# Antibody changes against a Bacteroidota SRPBCC family protein

Target, an SRPBCC family protein from Bacteroidota: MGARSTETGQVTNTTDREIVTTRIIEAQRELVWKAFTDPKALAQWYGPNGFKLTTKVFEFEEGGDWIFVMHSPDGRDYPNWVQFRTITRPARIMHDHGADEGEVMFRAEITFDDLGDRTRVTLRSVFSTKEALEVVVREHGAVEGAKQTLARLDEYLKQIRNNG

Starting Fv, with heavy (HC) and light (LC) chains each numbered sequentially: VH: EVKLQESGGGLVQPGGSLKLSCATSGFAFEFYYMYWVRQTPEKRLEWVAYITDEEGSPYYPDTVKGRFTISRDNAKNTLYLQMSRLKSEDTAMYYCARGMQGRGLAYWGQGTTVTVSS VL: DIVLTQSPSSLSASLGDTITITCHASQNVGKSLSWYQQKPGNIPKLLIYKASYLFTGVPSRFSGSGSGTGFTLTISSLQPEDIATYYCQQQYKNTVTFGGGTKLEIK

Predicted structure:
């Protein structure tokens, strides 16, 4: 599950430092892709329950940055930096993620499996160490937060379909 | 704290070989591109090699291609440069550096000196 | 290979001056150009990346501009600690090159 082979033959086992969250989204893949790649859409659904976001920079291309702030329901602000590494439209996005520009806390992979009128979305986040993963799971509820984020995506897309 | 420490430099005769190491700590080594950059006695900075993160794809300028091999050991957080068929123009201070696509080289080691002389 | 030509190769200026250093690329490198400062006896330090982005902790009197083949580093209100050699560097696609450097001295 977490092992990954490189061109030099090195294999990095990530099983003890990753979070994998999967949800079937009740929308076709092209709509799900657009929800992940439009900053106006991201502002409507992205994040755990009660969070809102404000985007400062959104450059959706390989090497491009997404710089944003997550606003928690208790009034705290969390800076976020994303750098897109690989974009294979409409099936896959790989990016780095952290608080400060250039400082990677985890590497994320988002995959979109075509199920016809539905889409299986998988979020895979690989943290720098097992300890770093344990902190975000224990202290920040990262597993539950990821589930909530995908549930909000599903709800957002249902609302768009009903209004359209 | 991000730390980079080179080692393995020294005096070598033309045609000789040398292997440099760069021990790193304080960051998730596997997520970063890693670089070797040298500074000649004339103070010119010259890129020697870089290696990408997970895929480990190496890249070289023509001046060293075929003679130098960059590699990484992500389990040991260590970068390597194997140098072969060394020439006098390879005499330099060799730095390792941490980089990321499009963001320049923000962190450098203190360097290790390689002198190629008969 | 992409050649970077810096101008001037050396420069002498007074405290408080504003100076510019140029970097010309032999091919279009977009905005994939960085600037470094190397003080005597020290390792290089990143100042600017993506042609104009100021690296964290770098004083705002440093600025960069340009795209394609022409780039400029500007240093305003020169301070004594700005005595250094300045290098430009590109990483367009899979190649990396450095300029020849500009040595700055303060009278």
């Amino acid at each position: 599950m977490g092992a990954r082979s490189t061109e030099t033959g090195q294999v990095t086992n990530t099983t003890d430092r990753e979070i994998v969250t999967t949800r079937i989204i009740e929308a076709q893949r092209e709509l799900v892709w657009k929800a992940f790649t439009d900053p106006k859409a991201l502002a409507q659904w992205y994040g755990p329950n009660g969070f809102k976001l404000t985007t400062k920079v959104f450059e959706f291309e390989e090497g491009g940055d997404w710089i944003f702030v997550m606003h928690s329901p208790d009034g705290r602000d969390y800076p976020n930096w994303v750098q897109f590494r690989t974009i294979t439209r409409p099936a896959r996005i790989m990016h780095d993620h952290g608080a400060d520009e250039g400082e990677v806390m985890f590497r994320a992979e988002i995959t979109f499996d075509d199920l016809g009128d539905r889409t299986r979305v998988t979020l895979r986040s690989v943290f720098s160490t097992k300890e770093a993963l344990e902190v975000v799971v224990r202290e920040h509820g990262a597993v539950e937060g990821a589930k909530q984020t995908l549930a909000r995506l599903d709800e957002y897309l249902k609302q768009i379909r009903n209004n359209g | 704290e991000v730390k980079l420490q080179e080692s393995g430099g020294g005096l070598v005769q033309p045609g000789g070989s040398l292997k440099l190491s760069c021990a790193t700590s304080g960051f998730a080594f596997e997520f970063y591109y890693m670089y070797w950059v040298r500074q000649t006695p004339e103070k010119r900075l010259e890129w020697v090699a870089y290696i990408t993160d997970e895929e480990g794809s190496p890249y070289y300028p023509d001046t060293v291609k075929g003679r130098f091999t960059i590699s990484r050991d992500n389990a040991k957080n260590t970068l390597y440069l194997q140098m072969s068929r060394l020439k006098s123009e390879d005499t330099a201070m060799y730095y390792c550096a941490r980089g990321m696509q499009g963001r320049g080289l923000a962190y450098w080691g203190q360097g290790t000196t390689v002198t190629v002389s008969s | 290979d992409i050649v970077l030509t810096q101008s001037p190769s050396s420069l002498s200026a007074s405290l408080g001056d504003t100076i510019t250093i140029t970097c010309h690329a032999s091919q279009n490198v977009g905005k994939s150009l960085s600037w470094y400062q190397q003080k005597p006896g020290n390792i290089p330090k990143l100042l600017i990346y993506k042609a104009s982005y100021l690296f964290t902790g770098v004083p705002s009197r440093f600025s960069g501009s340009g795209s394609g083949t022409g780039f400029t580093l500007t240093i305003s209100s020169l301070q004594p600690e700005d005595i250094a050699t300045y290098y430009c560097q590109q990483q367009y696609k899979n190649t990396v090159t450095f300029g020849g450097g500009t040595k700055l001295e303060i009278k």

All structures and binding outcomes described here were predicted by computation rather than measured.

## 1. HC E55→G, HC M100→V and LC Y92→N

Together, HC E55→G, HC M100→V and LC Y92→N were predicted to be neutral, so the starting design remained the reference, the best design so far. The shorter valine still rested against target W81 and G102 but no longer reached Q83. The other two positions had little or no target contact before or after.

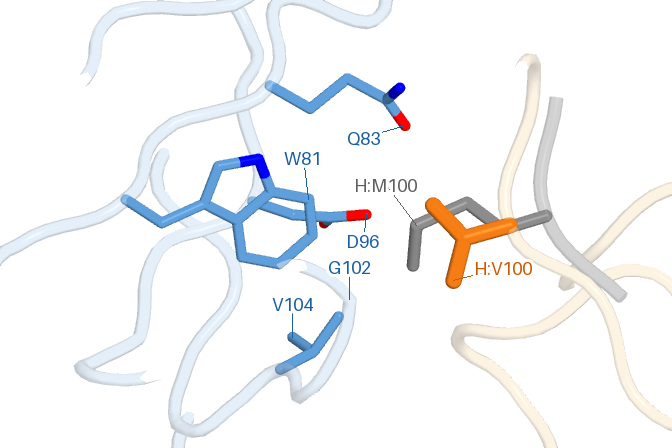
HC M100→V near target W81, Q83 and G102, with the old side chain gray, the new one orange and target residues blue. These views use one predicted model apiece and draw its polar contacts as dashes; the text counts only contacts that most of the models share.

## 2. HC Y32→L, HC D53→S and LC K50→Q

The combination of HC Y32→L, HC D53→S and LC K50→Q was strongly disfavored by the calculation. In the reference, the tyrosine hydrogen-bonded to the backbone of target G102 and V104, the aspartate paired with target R85 and R107, and the lysine with target D65. Removing a hydroxyl and two charges probably cost too much, but the mutant could not be placed reliably, and no single change could be blamed.

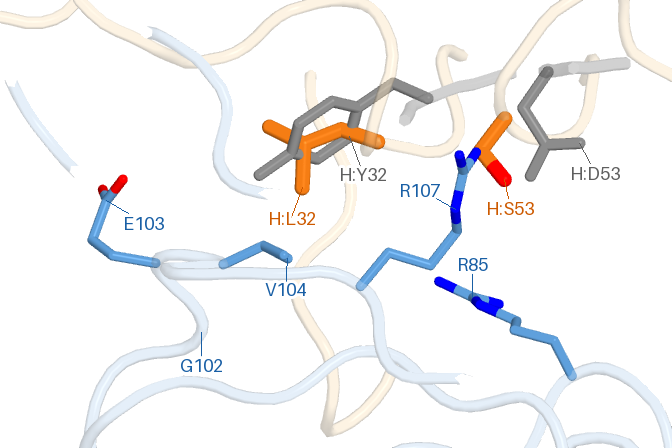
HC Y32→L and HC D53→S with target R85, G102, V104 and R107.

## 3. HC E54→N

HC E54→N left the score about level and was not kept. The uncharged asparagine gave up a salt bridge to target R107. That bridge appeared dispensable, perhaps because HC D53 also paired with this arginine.

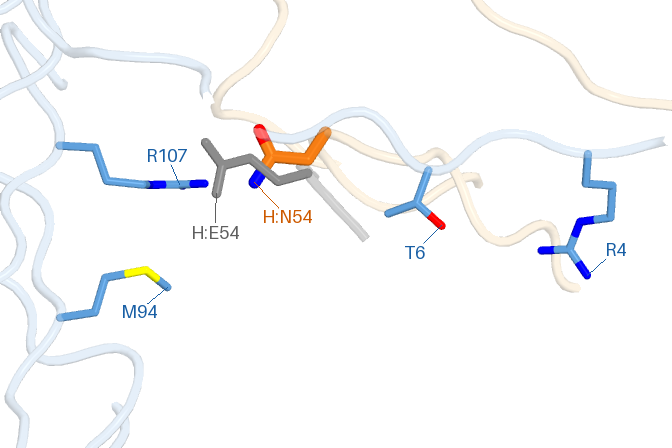
HC E54→N beside target R107.

## 4. HC M100→L

HC M100→L was neither favored nor disfavored, and the reference stood. Like valine, leucine kept the packing against target W81 and G102 and lost Q83, suggesting that several hydrophobic shapes could serve here.

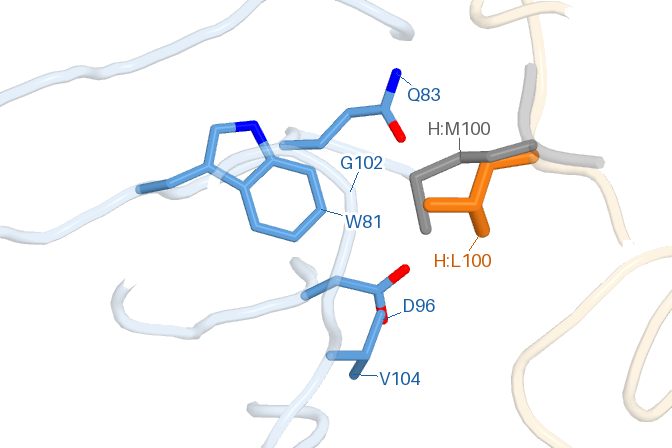
HC M100→L with target W81, Q83 and G102.

## 5. HC R98→S

HC R98→S was predicted to weaken binding greatly. This CDR-H3 arginine had formed a salt bridge with target E103, which a short, neutral serine could not replace. HC Y107 also lost its hydrogen bond to target E103, and HC R103 its bridge to target E101, so the arginine may have helped align the whole loop.

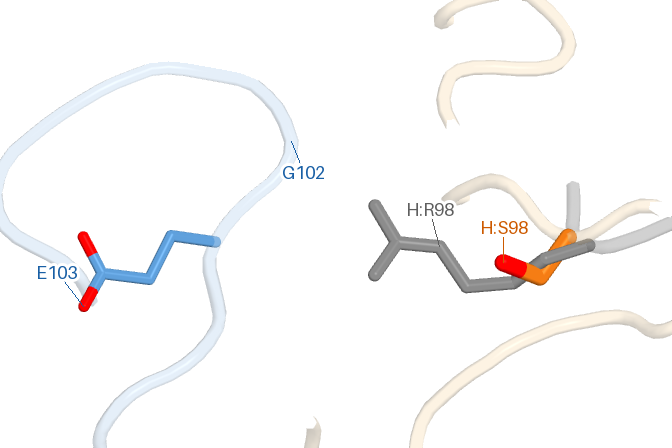
HC R98→S near target G102 and E103.

## 6. HC F31→W, HC Y107→F and LC Y49→M

The mutant carrying HC F31→W, HC Y107→F and LC Y49→M was inferior by the score. Tryptophan extended the packing to target F127 and S128, but the backbone hydrogen bond to target R107 disappeared and the antibody shifted. Replacing the tyrosines removed hydrogen bonds to target E103 and E101. Either the added bulk or the polar losses could have been responsible.

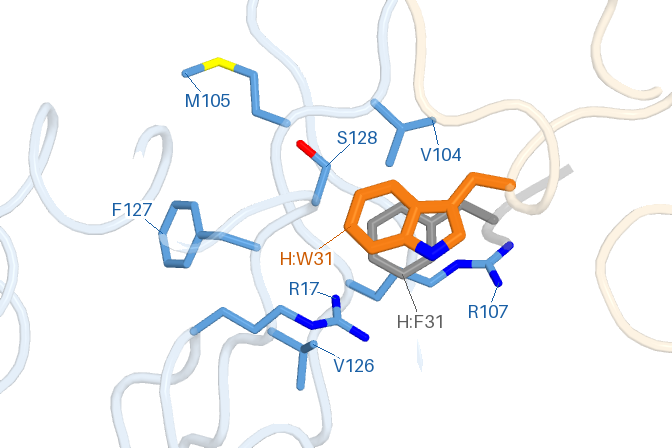
HC F31→W among target V104, R107, F127 and S128.

## 7. HC D53→Y, HC G56→L and LC Y49→F

HC D53→Y, HC G56→L and LC Y49→F were jointly predicted to be deleterious. Tyrosine exchanged salt bridges with target R85 and R107 for a hydrogen bond to D96 and packing against R107. Leucine gained contacts along target T8 to V11, while phenylalanine lay against target W81 and E101 without the former hydrogen bond. The added packing apparently did not repay the losses.

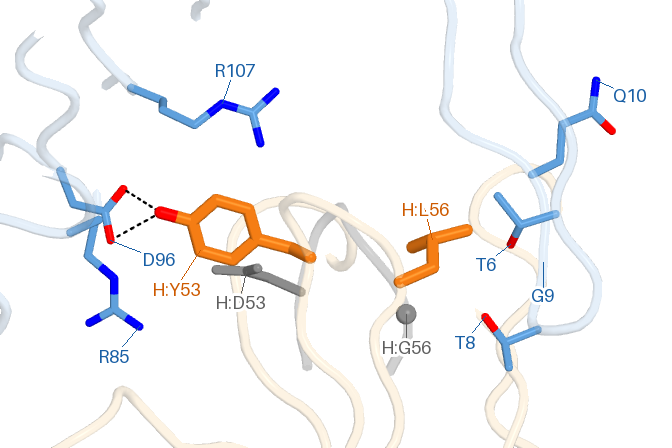
HC D53→Y and HC G56→L with target T8, Q10, R85, D96 and R107.

## 8. HC D53→T

On its own, HC D53→T was disfavored by the calculation. Threonine hydrogen-bonded to target R107 but could not reproduce the salt bridges to R85 and R107. This pointed to a need for negative charge at this CDR-H2 position, consistent with the serine and tyrosine mutants.

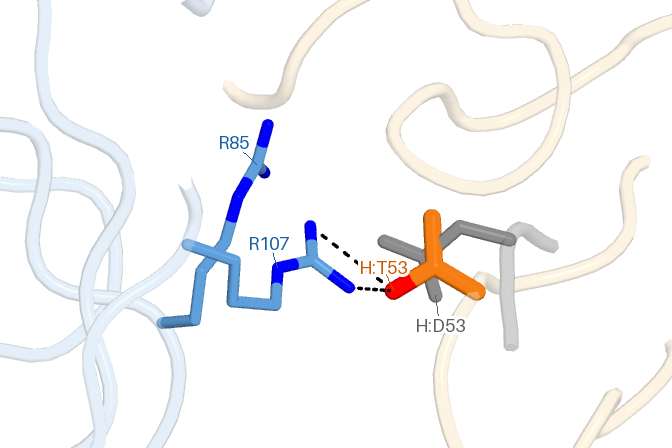
HC D53→T with target R85 and R107.

## 9. HC M100→L and HC A106→D

Pairing HC M100→L with HC A106→D was predicted to strengthen binding, and this mutant became the reference. Leucine contacted target W81 and G102, with V104 replacing Q83. Where alanine had made no steady contact, aspartate sat near the like-charged target E103, which lost its hydrogen bond to HC Y107. Leucine alone had been neutral, implicating the aspartate or the combination, but the contacts did not readily explain the gain.

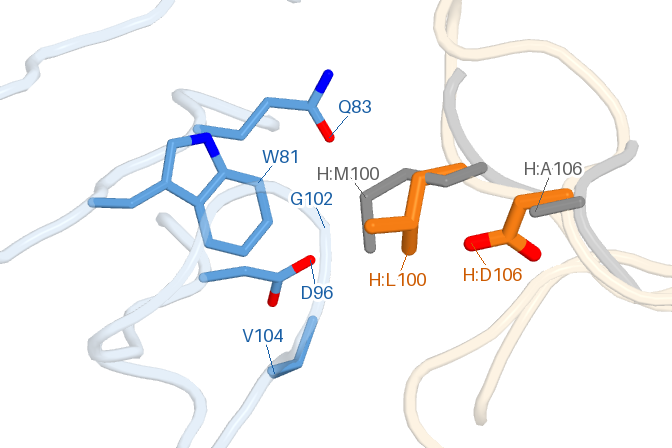
HC M100→L and HC A106→D, with target W81, G102 and V104.

## 10. HC F31→L

HC F31→L was far inferior by the score. The CDR-H1 phenylalanine had lain across target V104, F106, R107 and V126 to S128. Leucine probably covered this largely hydrophobic patch less well, although the mutant gave no dependable binding geometry to inspect.

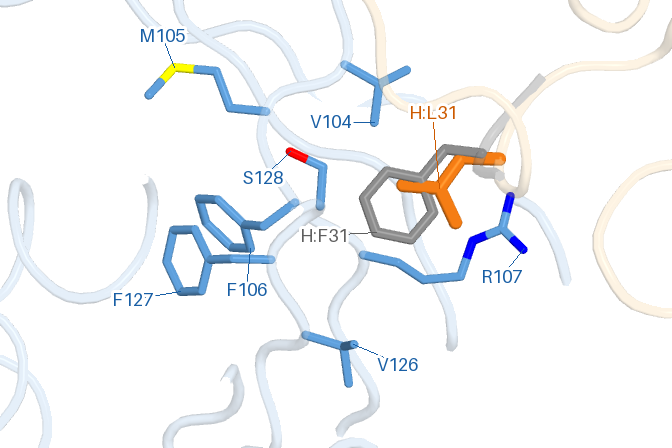
HC F31→L among target V104, F106, R107 and V126.

## 11. HC Q101→L, HC G102→Q and LC Y53→K

HC Q101→L, HC G102→Q and LC Y53→K were predicted to be beneficial together, and all entered the reference. Leucine retained the backbone hydrogen bond to target Q83 and added packing against G63, while glutamine only grazed target E62 and G63. In CDR-L2, lysine formed salt bridges with target E59 and D65, where tyrosine had scarcely made contact. Charge pairing was a plausible contributor, though it was not tested alone.

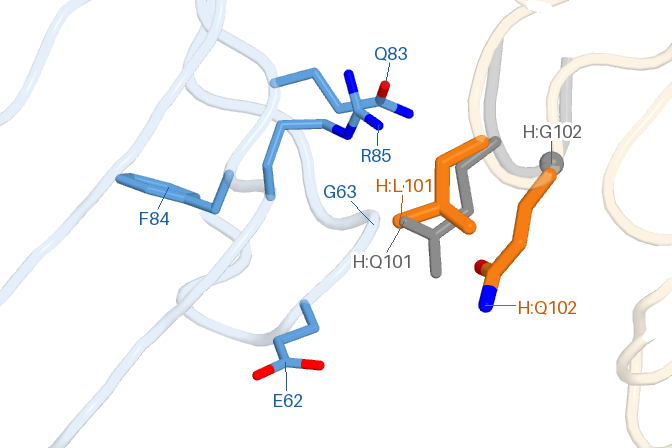
HC Q101→L and HC G102→Q near target E62, G63 and Q83.

## 12. HC E30→I

HC E30→I was superior by the score and was carried forward. Isoleucine gave up a salt bridge to target R17 and settled against S128. Meanwhile, HC E54 took over the pairing with that arginine, so the design seemingly gained packing without leaving the charge unpartnered.

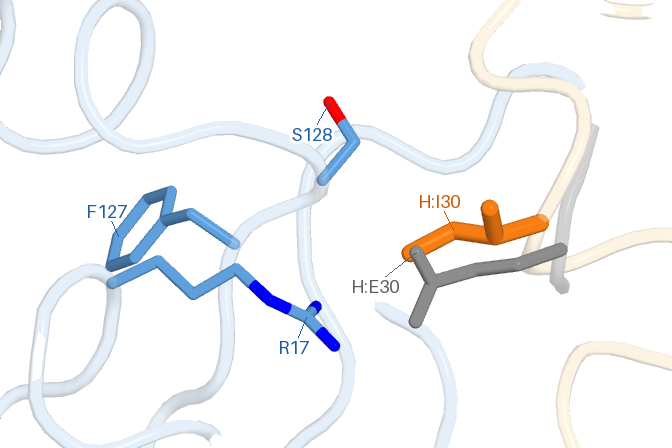
HC E30→I with target R17, F127 and S128.

## 13. HC F31→Y and HC Y32→F

Making both HC F31→Y and HC Y32→F was predicted to weaken binding sharply. HC Y31 added hydrogen bonds to the backbone of target V126 and S128. However, HC F32 lost those to target G102 and V104, and the bridge from HC R98 to target E103 broke. The missing hydroxyl was a likely cause, as in mutant 2, but neither mutant isolated it.

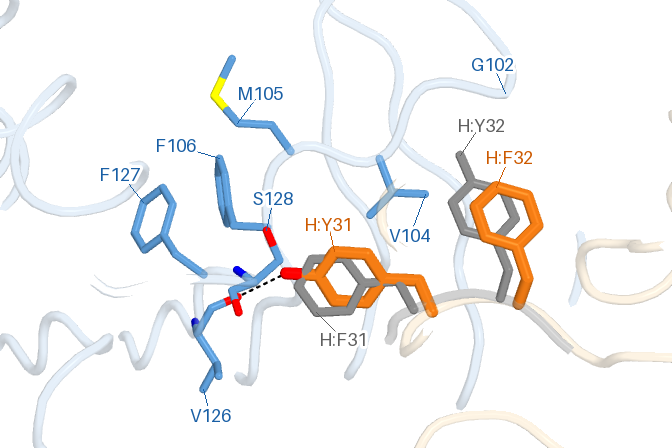
HC F31→Y and HC Y32→F with target G102, V104, V126 and S128.

## 14. HC L101→E

HC L101→E was predicted to be neutral, so leucine stayed. Packing against target G63 vanished, but the backbone hydrogen bond to Q83 persisted. Glutamine, leucine and glutamate all made that bond, suggesting that the main chain mattered more here than the side chain.

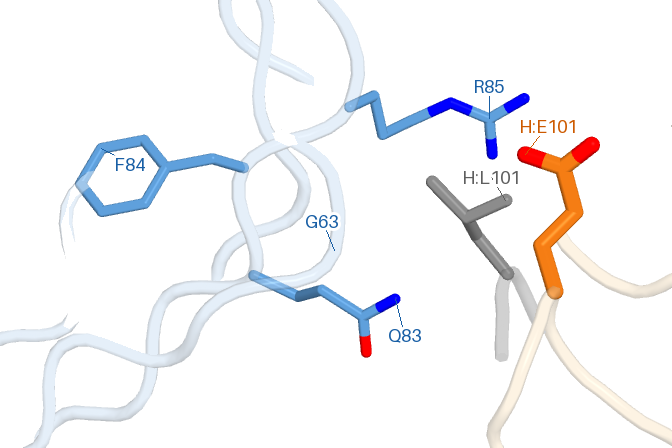
HC L101→E near target G63, Q83 and R85.

## 15. HC F31→V and HC R103→Y

HC F31→V with HC R103→Y was heavily disfavored by the calculation. Valine removed the ring covering target V104 and F106, and tyrosine removed the charge that bridged target D65 and E101. Both losses may have mattered, but the modelled complex was too uncertain to show new contacts.

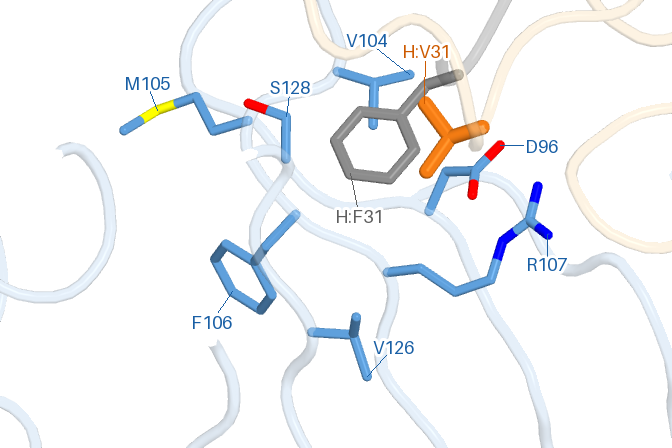
HC F31→V among target V104, F106 and R107.

## 16. HC F31→L

Repeated on the current reference, HC F31→L was predicted to be deleterious, though less severely than in mutant 10. Leucine touched target V104, M105, F106 and S128, but lost the packing against R107 and F127 and the backbone hydrogen bond to R107. The ring seemed to position the backbone as well as cover the patch.

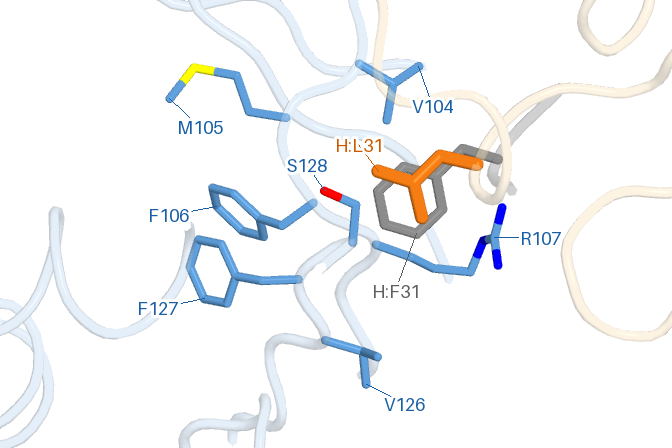
HC F31→L with target V104, M105, F106, R107 and F127.

## The resulting design and what the target wants

The best design was mutant 12, far superior to the start by the score and with a confidently predicted interface. It carried HC E30→I, HC M100→L, HC Q101→L, HC G102→Q, HC A106→D and LC Y53→K.

Final sequence: VH: EVKLQESGGGLVQPGGSLKLSCATSGFAFIFYYMYWVRQTPEKRLEWVAYITDEEGSPYYPDTVKGRFTISRDNAKNTLYLQMSRLKSEDTAMYYCARGLLQRGLDYWGQGTTVTVSS VL: DIVLTQSPSSLSASLGDTITITCHASQNVGKSLSWYQQKPGNIPKLLIYKASKLFTGVPSRFSGSGSGTGFTLTISSLQPEDIATYYCQQQYKNTVTFGGGTKLEIK

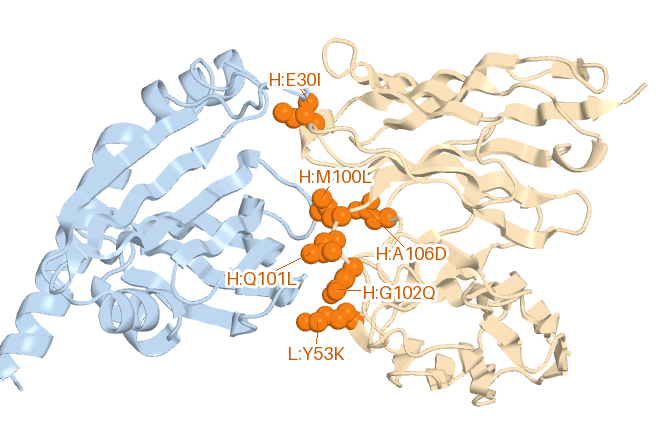
The final complex, with the target pale blue, the binder pale orange and side chains that differ from the start as orange spheres.

The predictions favored phenylalanine at HC 31 over target V104 and F106, flanked by isoleucine at HC 30 and, probably, a tyrosine at HC 32 to bond with the target backbone. Around these, they favored complementary charges: HC D53 facing target R85 and R107, and HC R98 facing target E103. Combined changes gave less direct support for positive charge at HC 103, LC 50 and LC 53, opposite the acidic target residues E59, D65 and E101.

HC 100 accepted several hydrophobic side chains against target W81, with leucine favored when accompanied by HC D106, and HC 54 and HC 101 tolerated the substitutions tried. The predictions argued against shrinking the HC 31 ring, neutralizing HC D53 or HC R98 and, less certainly, enlarging that ring or removing the HC Y32 hydroxyl.